The target is a DUF4145 domain-containing protein from Enterobacteriaceae.

Target sequence: MNFYVFMNVAQFDVVPDSMIQIMSTTDNIGAVLRSHLICEQLAEAWVCGICNNENVFGTADDRVKIECNAKLKVARNLGLPIPLYNAMKRLNTLRNLFAHTHQADISDNVIASITDNIRSMSPDRTLVGLADPEIEIYDEDGSVQGRHLFSSTATPGRIKLAVLTAEIIRHTVQKAQEINTARSIADFTMR

Starting binder: MTIEEQVKLFFKGGMALFPRKDFKEVLKLAYKLAKKDKRPKYFFVIKLGDDFLLIQTSNKDVLK

Modelled complex:
């Protein structure tokens, strides 16, 4: 793994705005699409980082056209942890369902499936275990304007999806950093 | 790297992961640095066990 190549391909300069849109939208299709695009870009970044080549999938002007499911399988075969592959694959399947049906609901089964995969990576500190994952929204004055608990049935599926997407990002970046072979990288922490 | 240096990198990148034990100090420094910007800053905090993800935006529509 070259962690510099991974971070450069992951496009973390646009991820903050994507995460904000997932949490702020009332459009489940838009939220699923954005979560899926983050995961697809992380899988691409994993492949490029392992291959030490930022252009494995082409340059901006000459892209290799390959479907997401194929990228995920390549990332898996290049050592992407199986729980992360399963989580990203589940998001790709949900995106495809929304594209081919009138479905727009983020089902509890999808959320549970992704949660179980993330939980298997950190069994002592799960999303449901000791510290219930939550989102807080702070205004310019330091006041909390919104709060969502992951375990609550009142929390919309898109907000739970934002928490799971944050966990997928966290675990993928931490694993890529853990297996990094690049030297003299004092600034290789997540931005 | 100091917490203050990490918070400066956070403003440059728009998103960063921090230890949850540092939450109070990180948020205090984030607002201190945000006051130097003429545009209001809003923060999303995603608490993930022993860590939290901090995301900043200038888009007031997130407050609804």
């Amino acid at each position: 793994m070259n962690f510099y190549v991974f971070m450069n391909v992951a496009q973390f300069d646009v991820v903050p705005d994507s995460m904000i849109q997932i949490m702020s939208t009332t459009d489940n299709i838009g939220a699923v699409l954005r979560s899926h695009l983050i995961c697809e870009q992380l899988a691409e970044a994993w492949v490029c980082g392992i291959c030490n080549n930022e252009n494995v999938f082409g340059t901006a002007d000459d892209r290799v056209k390959i479907e997401c499911n194929a990228k995920l399988k390549v990332a898996r075969n290049l050592g992407l942890p199986i729980p992360l592959y399963n989580a990203m694959k589940r998001l790709n399947t949900l995106r495809n369902l929304f594209a081919h049906t009138h479905q727009a609901d983020i089902s509890d089964n999808v959320i549970a499936s992704i949660t179980d995969n993330i939980r298997s990576m950190s069994p002592d500190r799960t999303l449901v275990g000791l510290a219930d994952p939550e989102i807080e929204i702070y205004d310019e004055d330091g006041s909390v304007q919104g709060r969502h608990l992951f375990s609550s049935t009142a929390t919309p599926g898109r907000i739970k999806l934002a928490v799971l997407t944050a966990e997928i990002i966290r675990h993928t970046v931490q694993k890529a950093q853990e297996i990094n072979t690049a030297r003299s990288i004092a600034d290789f922490t997540m931005r | 790297m100091t917490i203050e240096e990490q918070v400066k990198l956070f403003f440059k990148g728009g998103m960063a992961l921090f230890p949850r034990k540092d939450f109070k100090e990180v948020l205090k420094l984030a607002y201190k640095l945000a006051k130097k910007d003429k545009r209001p800053k809003y923060f999303f905090v995603i608490k993930l066990g022993d860590d939290f993800l901090l995301i900043q935006t200038s888009n007031k529509d997130v407050l609804k």

All structures and outcomes below came from computed predictions of the interface, not from laboratory measurements.

## Mutant 1: positions 43, 44 and 57

Changing the binder's phenylalanine 43 to asparagine, phenylalanine 44 to glutamate and threonine 57 to valine was expected to hurt badly. No reliable pose emerged. Phe43 had hydrogen-bonded backbone to backbone with target Tyr138, Thr57 had touched target Ile20, and Phe44 had rested on target Ile20, Met23 and Ile137. A charge in that greasy patch was the likeliest problem, though it was not tested alone.

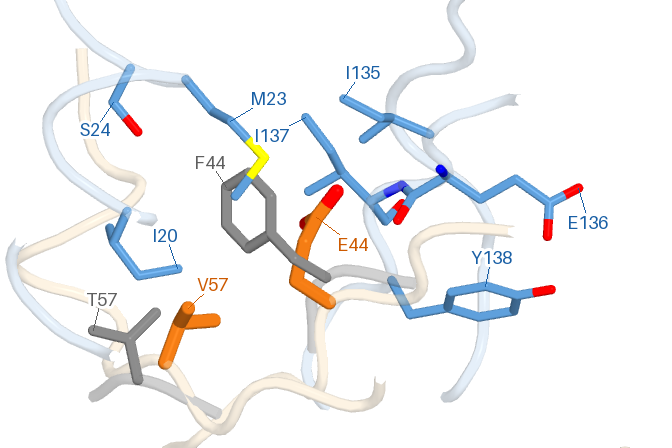
Phenylalanine 44 to glutamate and threonine 57 to valine, laid onto the earlier pose near target Ile20, Met23 and Ile137, with old side chains gray, new ones orange and target residues blue. Dashes in these pictures mark polar contacts in a single prediction; the text goes by what most predictions agree on, which may be fewer bonds.

## Mutant 2: position 53

Leucine 53 to proline was expected to do severe harm. Leu53 had only grazed target Ala166, yet the mutant had no dependable pose. Proline lacks a backbone NH, so it probably disrupted the binder's third strand.

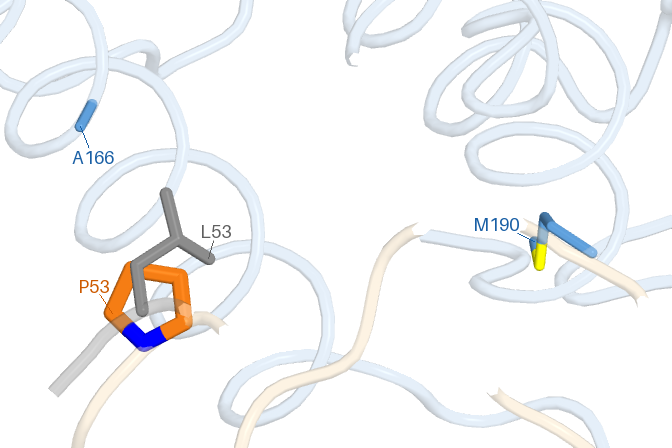
Leucine 53 to proline, near target Ala166 and Met190.

## Mutant 3: positions 42, 44 and 48

Tyrosine 42 to threonine, phenylalanine 44 to serine and leucine 48 to valine were together expected to hurt greatly. Thr42 kept the contact with target Asp139, and Val48 traded target Ala166 for Arg170. Ser44 hardly reached the hydrophobic patch that phenylalanine had covered, plausibly the main cost.

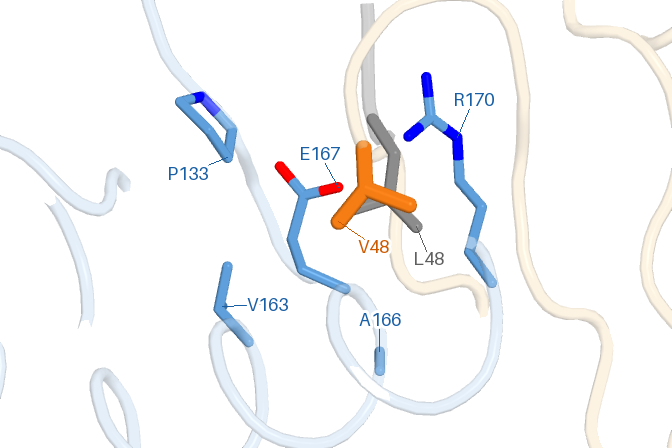
Leucine 48 to valine, near target Ala166, Glu167 and Arg170.

## Mutant 4: position 17

Leucine 17 to phenylalanine was expected to help, and this mutant became the current lead. On the binder's first strand, leucine had lain against target Arg170, while the ring reached Ile169 as well. The gain probably came from covering more nonpolar surface on that helix.

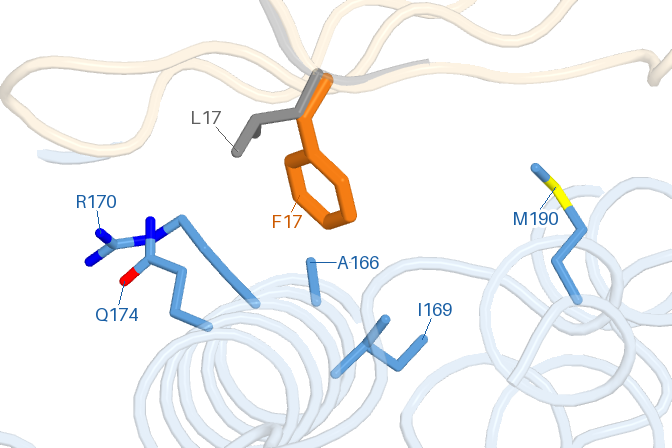
Leucine 17 to phenylalanine, beside target Ile169 and Arg170.

## Mutant 5: position 63

A large setback was expected from leucine 63 to glutamate. This tail residue gave up its packing on target Asp139 and formed a salt bridge with target Arg158 instead. An acid likely suited the spot beside Asp139 poorly, and the new ion pair did not compensate.

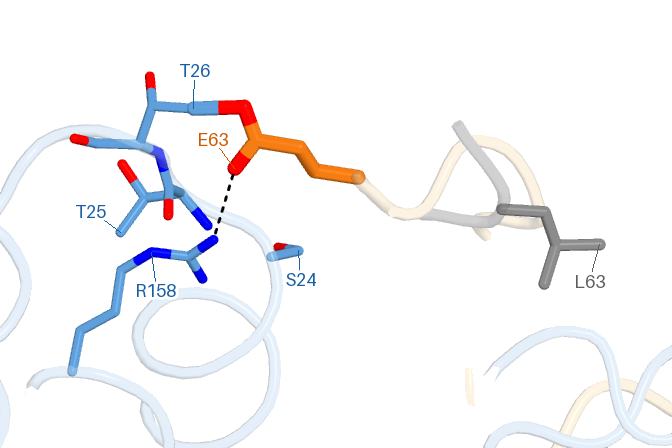
Leucine 63 to glutamate, with the old binder laid onto the new pose, near target Ser24 and Arg158.

## Mutant 6: positions 15, 17 and 41

Methionine 15 to glutamate, phenylalanine 17 to tyrosine and lysine 41 to arginine were expected to hurt substantially. Met15 had covered target Phe12, Val15 and Pro16, but glutamate kept only Pro16. Tyr17 lost target Ile169 while hydrogen-bonding to the Ala166 backbone, and Arg41 gained a backbone bond with target Glu140. The new polar contacts apparently could not replace the hydrophobic ones.

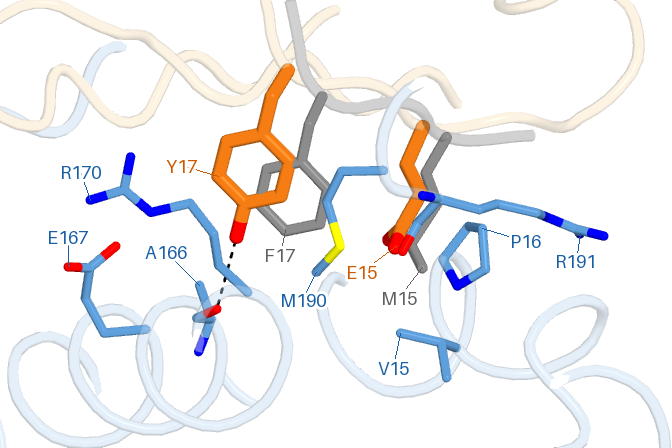
Methionine 15 to glutamate and phenylalanine 17 to tyrosine, near target Val15, Pro16, Ala166 and Arg170.

## Mutant 7: positions 23, 45 and 48

The combination of phenylalanine 23 to tyrosine, valine 45 to methionine and leucine 48 to phenylalanine was expected to hurt. Met45 preserved valine's contacts and Phe48 added target Pro133. However, Tyr23 no longer lay on target Tyr138, and the binder's Ile46 slipped off target Met23, suggesting that extra bulk disturbed the fit.

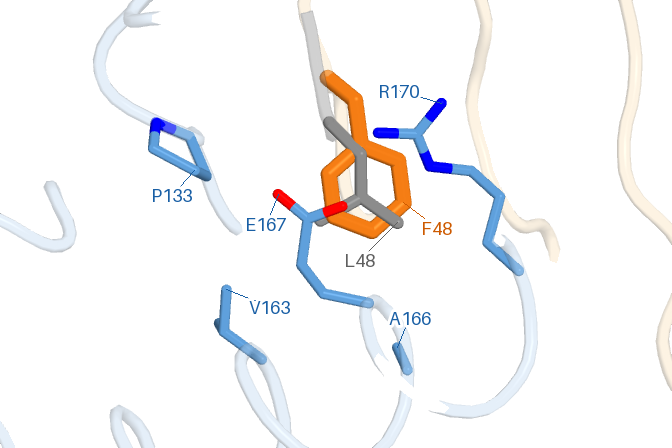
Leucine 48 to phenylalanine, near target Pro133, Ala166 and Glu167.

## Mutant 8: position 51

Aspartate 51 to glutamine was expected to make little difference, so the current lead stayed. A salt bridge with target Arg170 became a hydrogen bond, implying that a neutral polar partner could suffice.

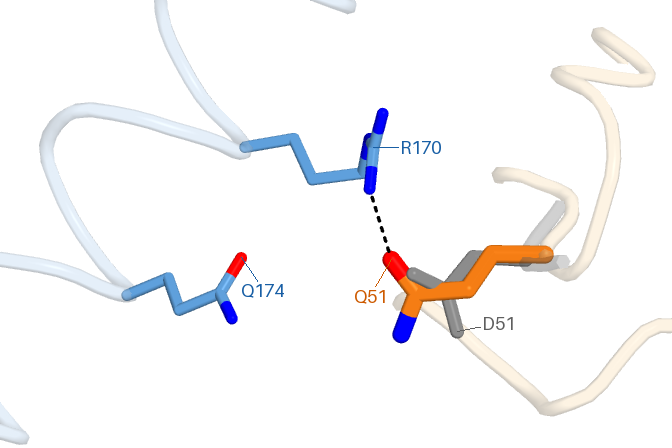
Aspartate 51 to glutamine, near target Arg170 and Gln174.

## Mutant 9: positions 43, 62 and 63

Phenylalanine 43 to tyrosine, valine 62 to alanine and leucine 63 to isoleucine were expected to help, and all were carried into the current lead. Tyr43 retained the backbone bond with target Tyr138, while Ala62 largely withdrew from target Ile20. Ile63 kept target Asp139 and added Ile137. That hydrophobic contact may have contributed, but no replacement was isolated.

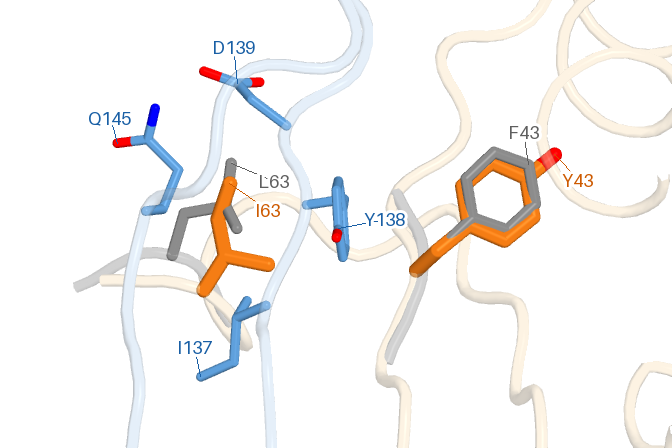
Leucine 63 to isoleucine and phenylalanine 43 to tyrosine, near target Ile137, Tyr138 and Asp139.

## Mutant 10: positions 45, 46 and 62

With valine 45 to tyrosine, isoleucine 46 to tryptophan and alanine 62 to phenylalanine, the design was expected to suffer heavily. Trp46 reached beyond isoleucine's site to target Ile137, Ile159 and Ala162, and Phe62 settled on target Asp17, Ile20 and Gln21. But the pose shifted, and position 45 lost its backbone bond with target Glu136. The larger rings probably pried the paired strands apart.

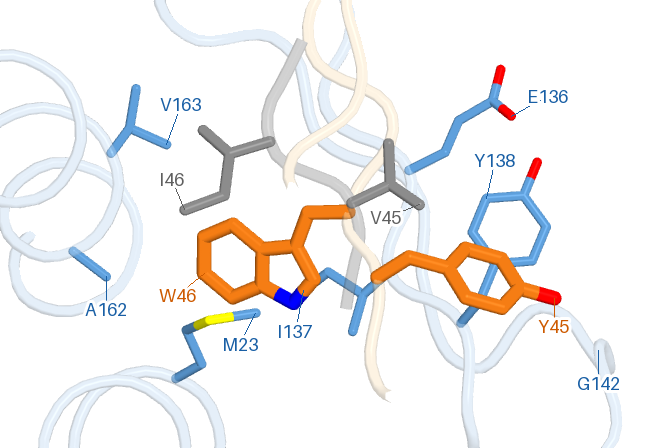
Isoleucine 46 to tryptophan and valine 45 to tyrosine, near target Met23, Glu136, Tyr138 and Val163.

## Mutant 11: positions 23, 43 and 53

Phenylalanine 23 to isoleucine, tyrosine 43 to lysine and leucine 53 to valine were expected to hurt sharply. Ile23 lost the ring's contact with target Tyr138, whereas Lys43 kept its backbone bond and position 53 remained marginal to the interface. These modest contact changes did not fully explain so large a drop.

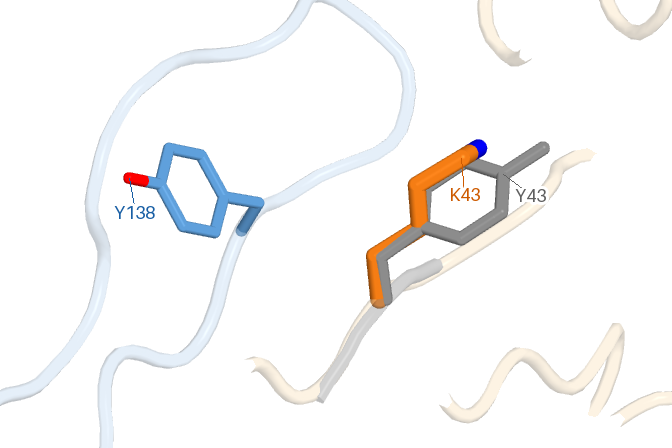
Tyrosine 43 to lysine, beside target Tyr138.

## Mutant 12: positions 31, 41 and 42

Considerable harm was expected from tyrosine 31 to histidine, lysine 41 to arginine and tyrosine 42 to phenylalanine. His31 still touched target Glu140 and Gly142 but lost the hydrogen bond to the Asp139 backbone. Phe42 lost its hydrogen bond and packing with target Glu140, although Arg41 gained a backbone bond there. The tyrosine hydroxyls may have helped hold this acidic loop.

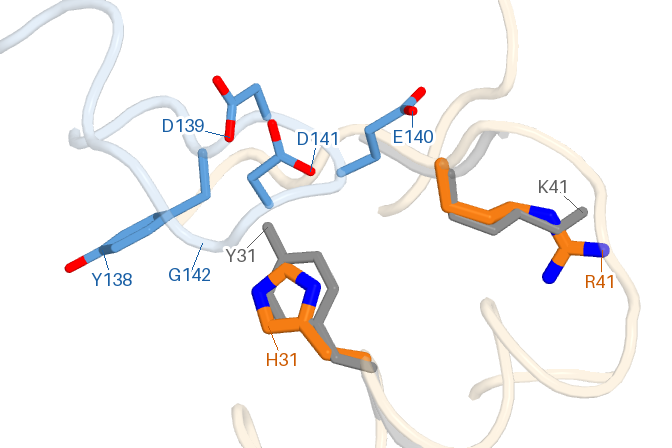
Tyrosine 31 to histidine and lysine 41 to arginine, near target Asp139, Glu140 and Gly142.

## Mutant 13: positions 13, 23 and 31

Glycine 13 to asparagine, phenylalanine 23 to lysine and tyrosine 31 to threonine were expected to hurt markedly. Asn13 only brushed the target. Lys23 replaced ring packing with a hydrogen bond to target Tyr138 and a salt bridge to Glu136. Thr31 touched only target Asp141, presumably too short to reproduce tyrosine's hold on the loop.

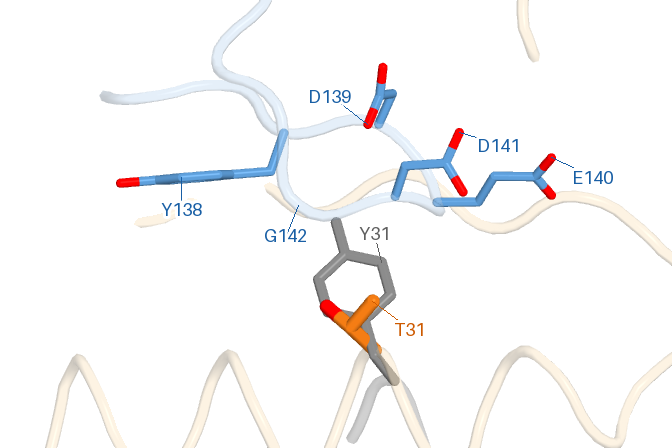
Tyrosine 31 to threonine, beside the target loop from Asp139 to Gly142.

## Mutant 14: positions 14, 31 and 63

The mutant carrying glycine 14 to serine, tyrosine 31 to histidine and isoleucine 63 to valine was expected to hurt the interaction. Ser14 made firmer contact with target Pro16, but Val63 lost target Asp139. His31 scarcely touched the acidic loop and again lacked tyrosine's hydrogen bond, a plausible part of the decline.

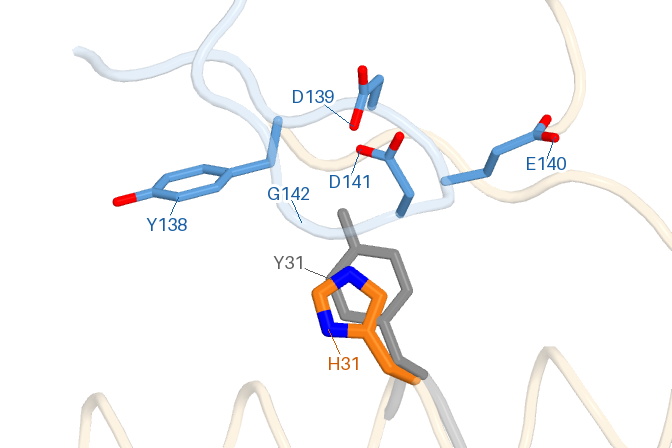
Tyrosine 31 to histidine, near target Asp139, Glu140 and Gly142.

## Mutant 15: positions 17, 44 and 51

Phenylalanine 17 to valine, phenylalanine 44 to methionine and aspartate 51 to tyrosine were expected to be very damaging. Val17 lost target Ile169, Met44 exchanged target Ile137 for Ile135, and Tyr51 abandoned target Arg170. Staying hydrophobic at 17 and 44 may not have been enough, though the lost polar contact could also have mattered.

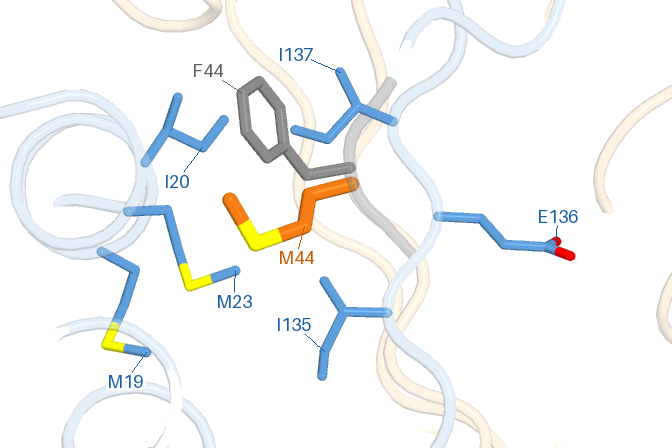
Phenylalanine 44 to methionine, near target Ile20, Met23, Ile135 and Ile137.

## Mutant 16: positions 31, 42 and 55

Tyrosine 31 to lysine, tyrosine 42 to glutamate and isoleucine 55 to valine were expected to hurt severely. The complex could not be placed with confidence. Both tyrosines had held the target's acidic loop, which might repel Glu42, and Ile55 had covered target Pro16, Met19 and Ile20. Any of these losses could have contributed.

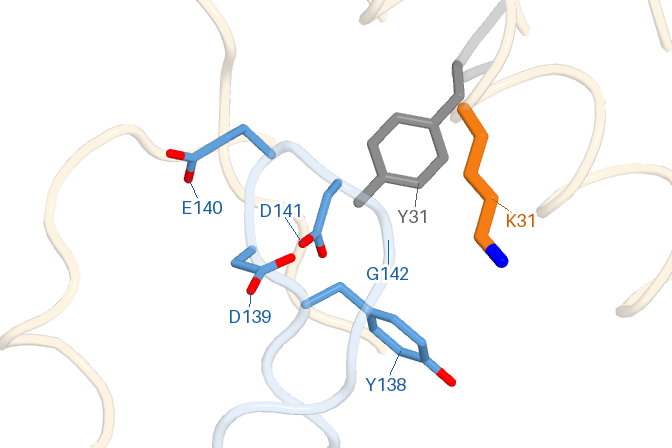
Tyrosine 31 to lysine, near target Asp139, Glu140 and Gly142.

## Mutant 17: positions 14, 37 and 61

Glycine 14 to arginine, aspartate 37 to glutamine and aspartate 61 to glutamate were expected to help, giving a new current lead. Glycine had only skimmed target Pro16, whereas Arg14 lay against it and formed a salt bridge with target Asp17. Positions 37 and 61 made no lasting target contact before or after, so arginine was the likeliest contributor, though untested alone.

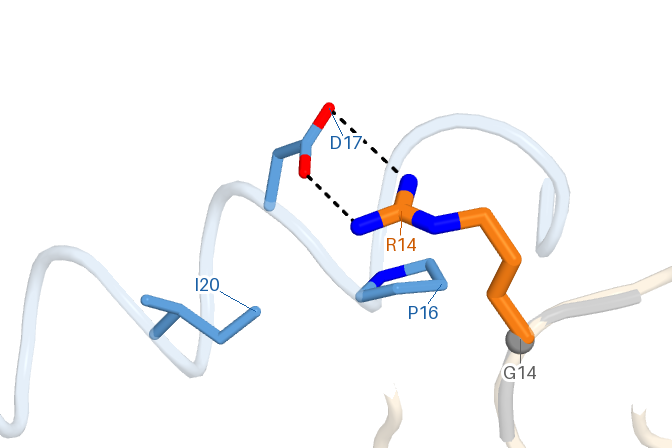
Glycine 14 to arginine, near target Pro16, Asp17 and Ile20.

## What the predictions favored

The best design combined the replacements of mutants 4, 9 and 17. It had a confidently modelled interface and was expected to improve greatly on the start.

Final binder: MTIEEQVKLFFKGRMAFFPRKDFKEVLKLAYKLAKKQKRPKYYFVIKLGDDFLLIQTSNKEAIK

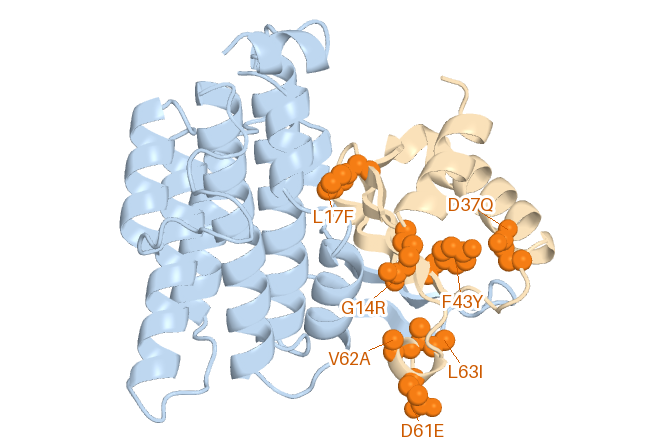
The final complex, with the target pale blue, the binder pale orange and side chains that differ from the start as orange spheres.

The predictions favored a binder strand pairing through residues 43, 45 and 47 with target Tyr138, Glu136 and Glu134. Beside it, the target's nonpolar surface suited the binder's Phe44, Ile46, Leu48 and Ile55. Binder Met15 covered target Phe12, Val15 and Pro16, and Phe17 outperformed leucine by target Ile169.

Around target Tyr138 and the acidic loop, the favored binder residues were Phe23, Tyr31, Tyr42 and a hydrophobic residue at 63. At the edges, binder Arg14 complemented target Asp17, and either aspartate or glutamine at 51 served target Arg170.

The predictions argued against proline at 53, acid at 63, polar residues at 15 or 44, bulky rings at 45 and 46, and giving up Phe23 or Tyr31. Only the first two were tested singly, so the rest remained inferences from combined replacements.